Interviewer: The target is an ACT domain-containing protein from Methanohalophilus, and the binder is a nanobody. Both are numbered sequentially along the chain.
Target sequence: MTQNSIGLILINEKFGICKLKATEKLPEWVLSSSIFSLTRTKEELSVICPENIECEKDWNFFKVKGPLEFDQIGILARISNTLSENEISIFVMSTYDTDYILVKQKNCKAAFYALEAAGMTIEK
Starting design: QVQLVESGGGLVQAGGSLRLSCAASGRTVSDLIVAWFRQAPGKEREFVAAVIWGGRTFYADSVKGRFTISRDNAKNTVFLQMNSLKPEDTAVYYCAAEFAYDDGPYVFGELYWGQGTQVTVSS

Here is the predicted structure of the unmutated complex.
Amino acid sequence: MTQNSIGLILINEKFGICKLKATEKLPEWVLSSSIFSLTRTKEELSVICPENIECEKDWNFFKVKGPLEFDQIGILARISNTLSENEISIFVMSTYDTDYILVKQKNCKAAFYALEAAGMTIEK
Amino acid sequence: QVQLVESGGGLVQAGGSLRLSCAASGRTVSDLIVAWFRQAPGKEREFVAAVIWGGRTFYADSVKGRFTISRDNAKNTVFLQMNSLKPEDTAVYYCAAEFAYDDGPYVFGELYWGQGTQVTVSS
């Protein structure tokens, strides 16, 4: 939203968050997915993918409507503060164009109303 | 099937108070998330307040401190107490409900809407 309102899209599919060894070869089963994230550091290979039995399961994305410009500030801070004030844990994935906020499915309805109450709009 | 009936709207002078009721049938109100939305002529519908499981409440910034949402399980009713009303609060107020939990693959199902109640605040 360009007029002081942050817009988000709820992606109503389940995702998992997995930790693999930092040296692990990129998993082919993740690479075949239409939505995923792979982040490698010296300590871990972190994976966001369609859920499977071995992941931290039952996450949903709130996608910030974009594209966002690099000099835009405070968007993620507003979202994370709003959810933190409502005791909702999040996981964040940033892309070139936007941010994705992951919330446990059990908290998604509370997150929806918290974000709406803060003046943000959520599309499904 | 859930049915919602709003009542309590009317004409009031600025600074006054109204109490809206959203009576539910078909399901106990404790199994529902209930929210109030409002729509002024020529504007999009906007969120006002919600009560979810555990009694947690949410309020739009424009009404925070003036409006209070509450649930009365014995009456199977959700109330919106509106104090310090302003002309800008003039709108049709709708209650809407959804189930607190879904076991299926989708987080959100269909919302159930009432028919709305008019609130008019004169200056």
How does the starting design sit?

Designer: Its centre lies on a target helix. F58 in CDR2 packs on the target's A110, Y113 and A114, with I33, A50, I52 and framework F47 also against Y113. R56 uses its side chain to hydrogen-bond the backbone of the target's N86. In CDR3, E98 and D102 form salt bridges with the target's K109, F108 packs on L10, K109, F112 and K124, and Y106 packs on N12. All of this is computed, not measured: a structure prediction model scores each interface, and each effect is the difference between two such scores.

Interviewer: The first candidate makes two changes, F58->H in CDR2 and Y106->F in CDR3. What happens?

Designer: It ranks far lower, so the starting design stays. The model finds no pose it trusts, so there are no new contacts to read. F58 had packed on the target's A110, Y113 and A114, and a more polar histidine probably suits that greasy surface less well. Y106->F is not tested alone.

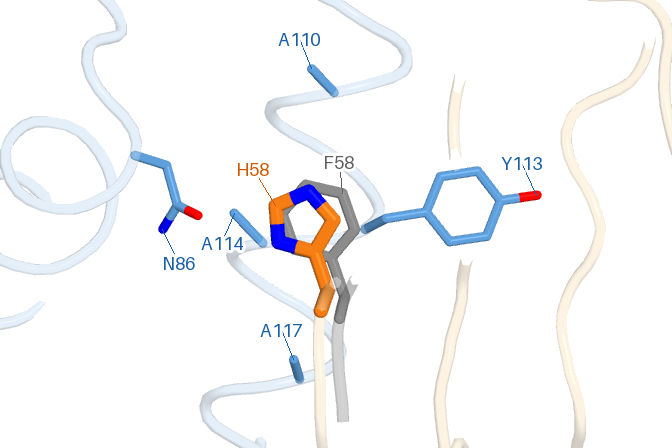
The binder's F58->H change, old side chain gray and new one orange, beside the target's N86, A110, Y113, A114 and A117 in blue. Each close-up shows one of several predicted models, with close polar atoms joined by dashes; the text goes by what most predictions agree on, which may be fewer bonds.

Interviewer: Next, Y59->L in CDR2 with E110->P late in CDR3?

Designer: This pair outperforms the starting design in silico, and both changes carry forward. The contacts explain it only partly. Residue 59 grazes the target's A117 before and after. E110 had no steady partner, while P110 lightly touches Y113, and the backbone of the binder's Y106 gains a hydrogen bond to N12. Losing an unpaired charge may help, but the two changes are not separated.

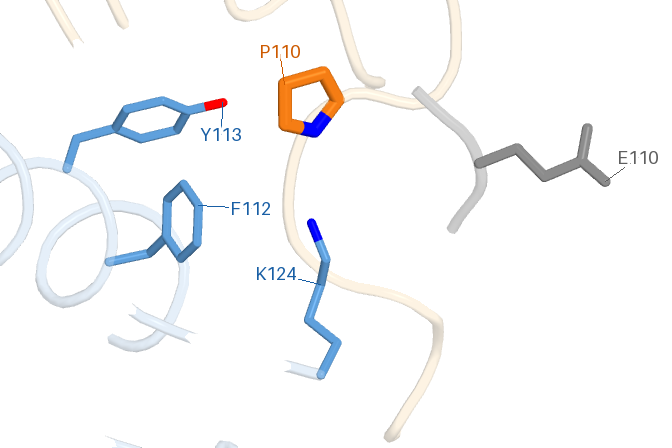
The binder's E110->P change, with the old binder laid onto the new pose, near the target's F112, Y113 and K124.

Interviewer: Now two asparagines: A50->N in CDR2 and F99->N in CDR3.

Designer: A large predicted loss, and the best design so far is unchanged. Again no reliable pose emerges. A50 had packed on the target's Y113, where a polar side chain is probably a poor match. F99 had reached K109 through its backbone, so its old contact doesn't say why the side chain would matter.

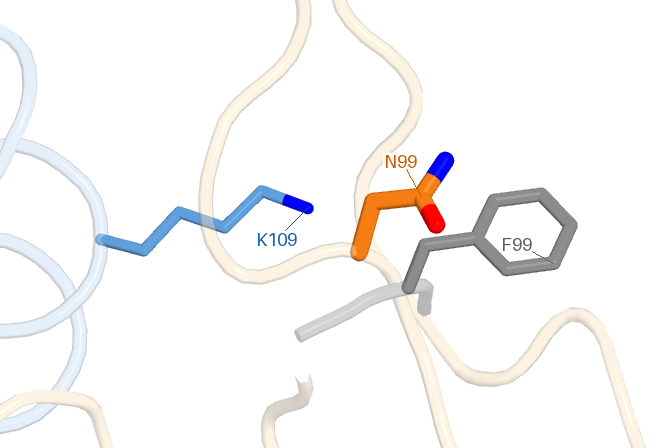
The binder's F99->N change beside the target's K109.

Interviewer: Then I33->M in CDR1, F58->N in CDR2 and D103->R in CDR3, all together?

Designer: Predicted to be strongly deleterious, so none is kept. The pose can't be trusted. I33 had packed on the target's K109 and Y113, F58 on A110, Y113 and A114, and D103 had no steady contact. Asparagine at 58 swaps a greasy ring for a small polar group, which is a likely part of the problem, though three changes share the result.

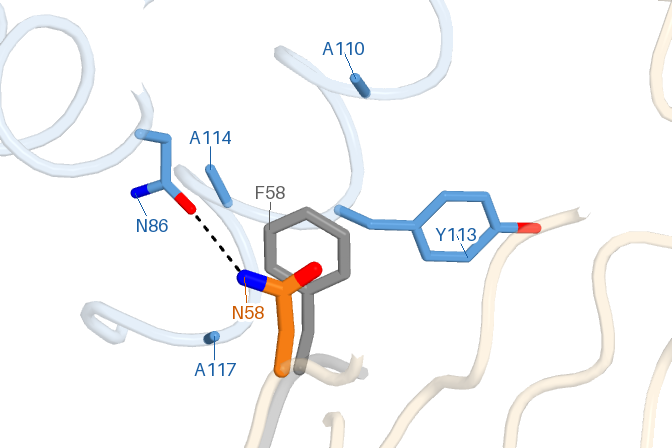
The binder's F58->N change beside the target's N86, A110, Y113, A114 and A117.

Interviewer: What about A35->P in CDR1, with A50->W and F58->Y in CDR2?

Designer: This candidate ranks far below the best design so far, which stands. Once more there is no dependable pose. A35 had only brushed the target's Y113, while A50 packed on it closely. Tryptophan is much larger than alanine and may not fit there. Tyrosine stays aromatic but adds a polar hydroxyl, and its own effect can't be isolated.

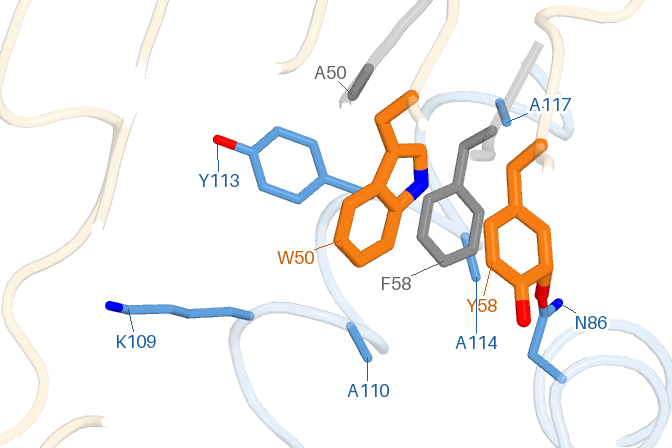
The binder's F58->Y and A50->W changes beside the target's N86, K109, A110, Y113, A114 and A117.

Interviewer: The next candidate has R56->P in CDR2, plus D102->G and P105->S in CDR3.

Designer: Far lower again, and nothing carries over. Here the pose is readable. R56 had hydrogen-bonded both the backbone and side chain of the target's N86, and P56 holds nothing steadily. G102 loses the salt bridge with K109, as expected without an acid. S105 still grazes Q105 but no longer N12, and the binder's Y106 trades its backbone hydrogen bond to N12 for packing on K14.

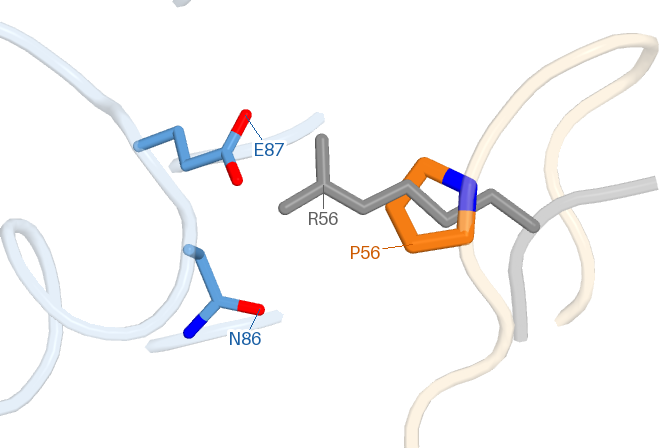
The binder's R56->P change beside the target's N86 and E87.

Interviewer: I33->L in CDR1 comes with G109->Y in CDR3. How does that do?

Designer: It underperforms in silico, and the best design so far holds. L33 still packs on the target's K109 and Y113. Y109 gains packing on F112 and a side-chain hydrogen bond to the backbone of I122. Elsewhere, though, E98 stops packing on Y113 and F99 loses its backbone hydrogen bond to K109. A bulky ring in place of glycine may disturb the loop, but this pair doesn't prove it.

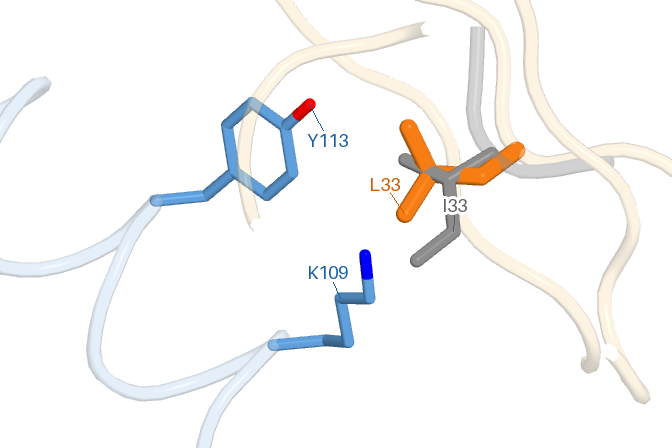
The binder's I33->L change beside the target's K109 and Y113.

Interviewer: Two CDR3 changes next: Y106->G and F108->I.

Designer: A predicted gain, and both are carried forward. G106 keeps the backbone hydrogen bond to the target's N12, which needs no side chain. I108 keeps its packing on L10 and C108 and its backbone hydrogen bond to K124, and adds packing on K109 and F112. The smaller greasy side chain may fit this patch better, though the changes came together.

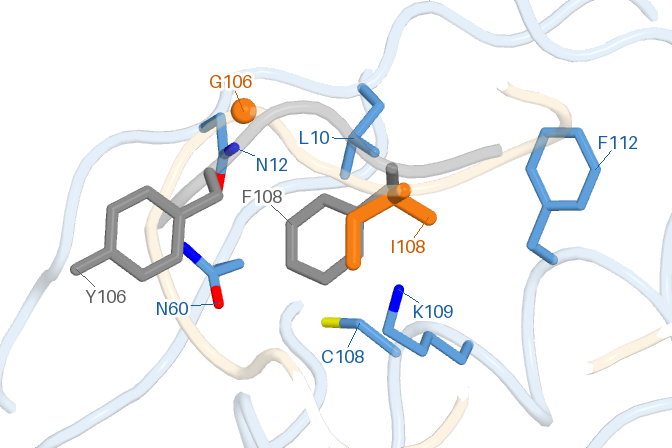
The binder's F108->I and Y106->G changes beside the target's L10, N12, N60, C108, K109 and F112.

Interviewer: Then F58->S in CDR2, with G109->Y in CDR3 again?

Designer: Predicted to be heavily deleterious, so the best design so far stays put. No pose is reliable. Serine is small and polar, so it probably can't replace F58's packing on the target's A110, Y113 and A114. G109 had only light contact with F112 and Y113.

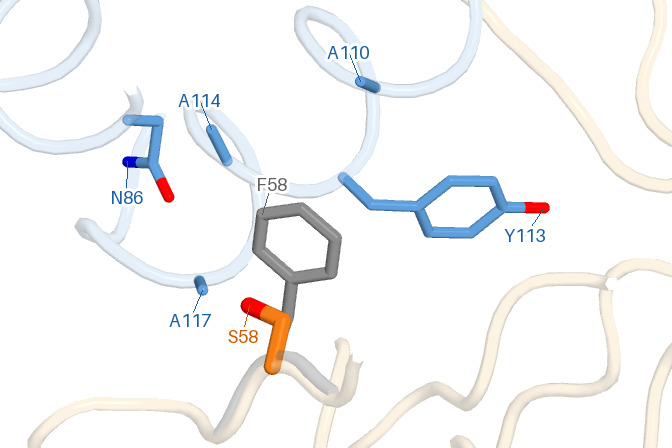
The binder's F58->S change, laid onto the earlier design's pose, beside the target's N86, A110, Y113, A114 and A117.

Interviewer: What if position 58 stays greasy? This candidate has F58->L, with F99->S and G109->D in CDR3.

Designer: It still ranks far lower, and no change is kept. L58 packs on the target's Y113 and A114 but loses A110, perhaps because it is smaller than phenylalanine. S99 keeps its backbone hydrogen bond to K109, and D109 gains a salt bridge with K109. Against that, the binder's V107 loses its backbone hydrogen bond to K109, while I108 loses its own to K124 and its packing on F112, gaining only packing on K124.

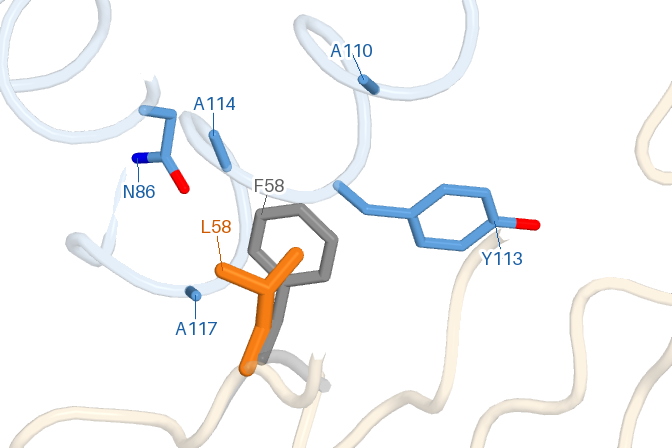
The binder's F58->L change beside the target's N86, A110, Y113, A114 and A117.

Interviewer: And F58->I in CDR2, paired with E98->D in CDR3?

Designer: A predicted loss, so F58 and E98 remain. I58, like leucine, keeps the target's Y113 and A114 but not A110. D98 keeps the salt bridge with K109 but loses its hydrogen bond to Y113, plausibly because aspartate is shorter. V107's backbone hydrogen bond to K109 goes too. The shares can't be divided.

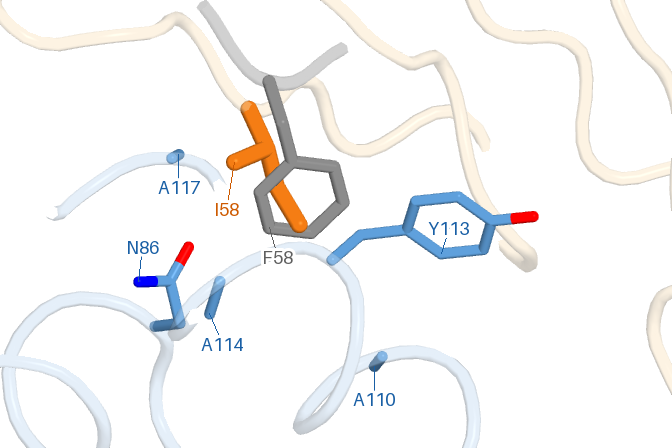
The binder's F58->I change beside the target's N86, A110, Y113, A114 and A117.

Interviewer: Three CDR3 changes now: D103->N, G106->M and G109->V.

Designer: This trio falls far behind the best design so far, which is retained. M106 packs on the target's C108 and K109, but the backbone hydrogen bond to N12 disappears. N103 and V109 have no steady contact. E98 also loses packing on Y113, I108 loses C108, and V107 loses its backbone bond to K109. The added bulk at two glycines may upset the loop.

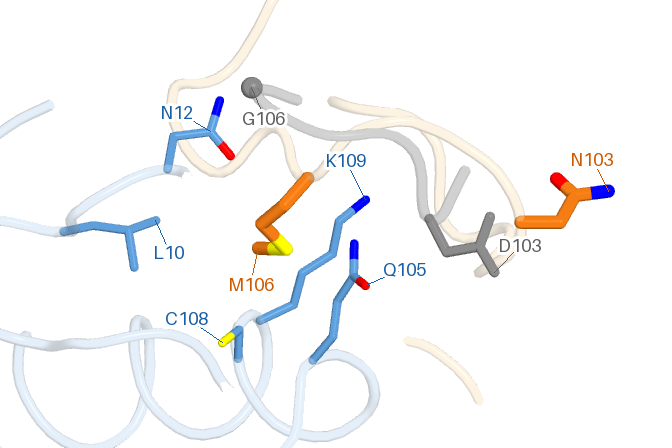
The binder's G106->M and D103->N changes, with the old binder laid onto the new pose, near the target's L10, N12, Q105, C108 and K109.

Interviewer: A100->D and I108->L, both in CDR3?

Designer: Predicted to be neutral, so neither is adopted. L108 keeps all of I108's contacts and adds packing on the target's F62, as one greasy side chain replaces another of similar size. D100 only grazes K109, as A100 did. The backbone hydrogen bond to K109 passes from V107 to Y101.

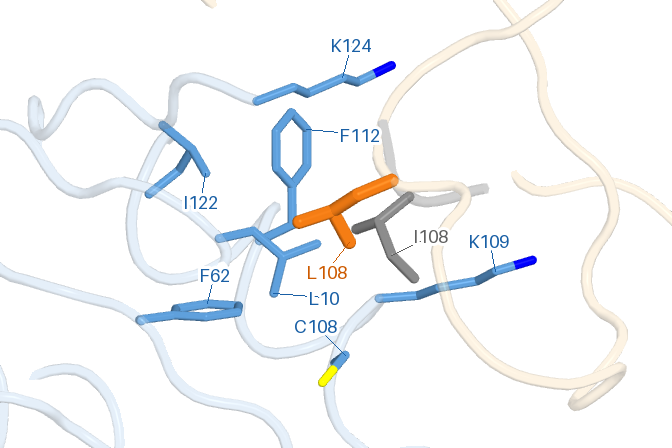
The binder's I108->L change beside the target's L10, F62, C108, K109, F112, I122 and K124.

Interviewer: Next, F99->V and G109->D in CDR3.

Designer: It ranks lower, and the best design so far is untouched. D109 gains a salt bridge with the target's K124, a natural pairing of opposite charges. But V99 loses the backbone hydrogen bond to K109, E98 loses packing on Y113, and P110 loses packing on F112. I52 gains packing on Y113, which evidently doesn't compensate.

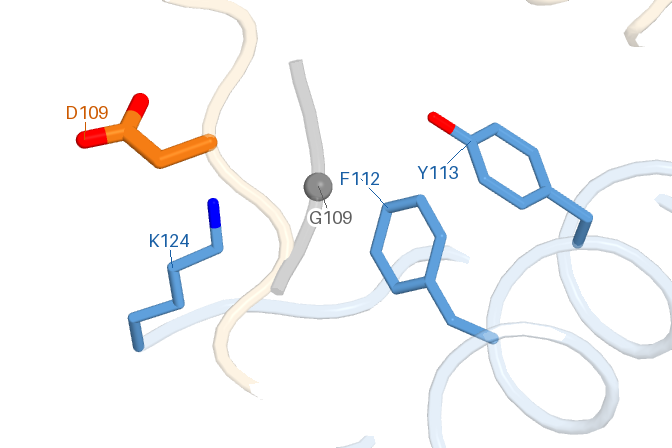
The binder's G109->D change beside the target's F112, Y113 and K124.

Interviewer: This one puts tyrosine back with L59->Y in CDR2, and adds G104->D and V107->A in CDR3.

Designer: A predicted gain, and all three carry forward. Residue 59 still only grazes the target's A117, and D104 lightly touches N12 and Q105. A107 keeps the backbone hydrogen bond to K109. Around them, the backbones of D102 and G106 gain hydrogen bonds to K109 and K124, and P105 packs on K14, while D61 loses a backbone bond to A117. The loop seems better engaged, but no single change earns the credit.

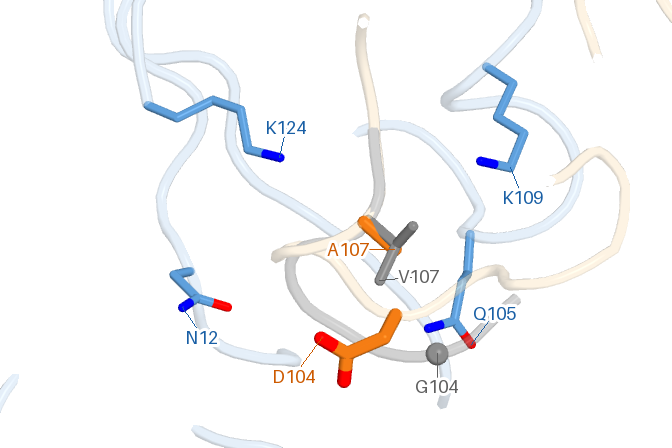
The binder's V107->A and G104->D changes beside the target's N12, Q105, K109 and K124.

Interviewer: And P105->R with I108->K, again in CDR3?

Designer: Predicted to be deleterious, so both are dropped. P105 had packed on the target's N12, E13 and K14, and R105 only grazes N12. K108 loses the packing on L10, C108 and K109, the backbone bond to K124, and all but a light touch on F112. Positive charges beside the target's lysines are probably unwelcome. A new salt bridge between D103 and K109 doesn't rescue it.

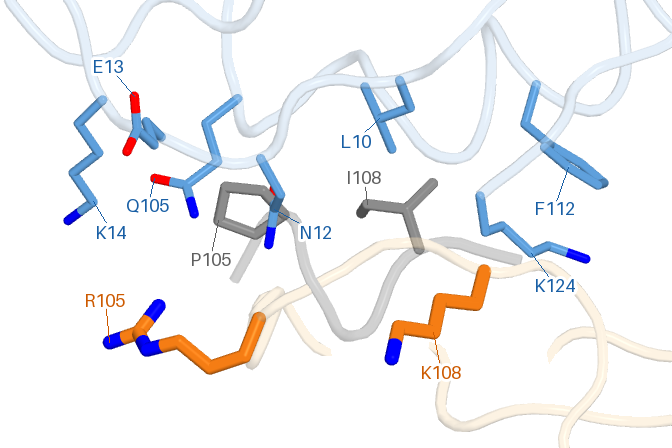
The binder's P105->R and I108->K changes beside the target's L10, N12, E13, K14, Q105, F112 and K124.

Interviewer: So which design comes out on top?

Designer: The one with Y59, D104 and A107 added, which also carries G106, I108 and P110. It ranks far higher than the starting design, though whether it really binds is unknown.
Final design: QVQLVESGGGLVQAGGSLRLSCAASGRTVSDLIVAWFRQAPGKEREFVAAVIWGGRTFYADSVKGRFTISRDNAKNTVFLQMNSLKPEDTAVYYCAAEFAYDDDPGAIGPLYWGQGTQVTVSS

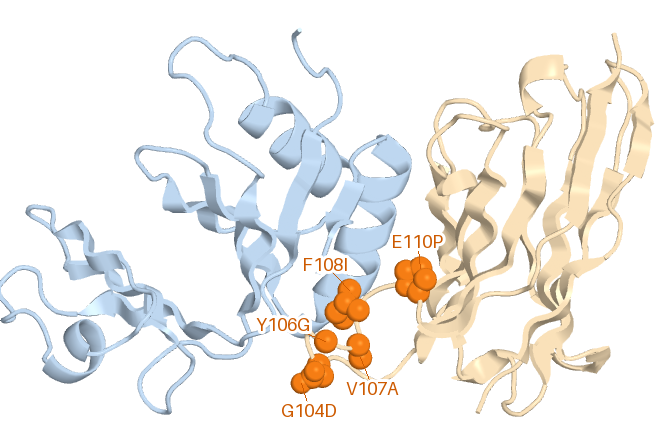
The whole final complex, target pale blue and binder pale orange, with the side chains that differ from the start as orange spheres.

Interviewer: What does this target want from a binder?

Designer: The predictions favor a large, greasy aromatic at 58 against the target's A110, Y113 and A114. Every replacement tried there ranks lower, though always alongside other changes. They also favor small, apolar A50 facing Y113, and R56 reaching N86.

In CDR3, they favor an acid at 98 for K109, with glutamate also reaching Y113. Position 108 wants a greasy, uncharged side chain: isoleucine and leucine look interchangeable, while lysine appears in a losing pair. P105 suits the stretch from N12 to K14 better than serine or arginine, with the same doubt about shared changes.

Backbone contacts matter too. G106 holds N12 and K124 without a side chain, and F99 holds K109 through its backbone, yet every candidate that changes F99 ranks lower, which the contacts don't fully explain. What to avoid, as far as grouped changes can show, is polarity at 50 or 58, added positive charge near the target's lysines, and any side chain at 109. Tyrosine, aspartate and valine there all sit in losing candidates, even when aspartate gains a salt bridge. One new contact is a poor trade for a disturbed loop.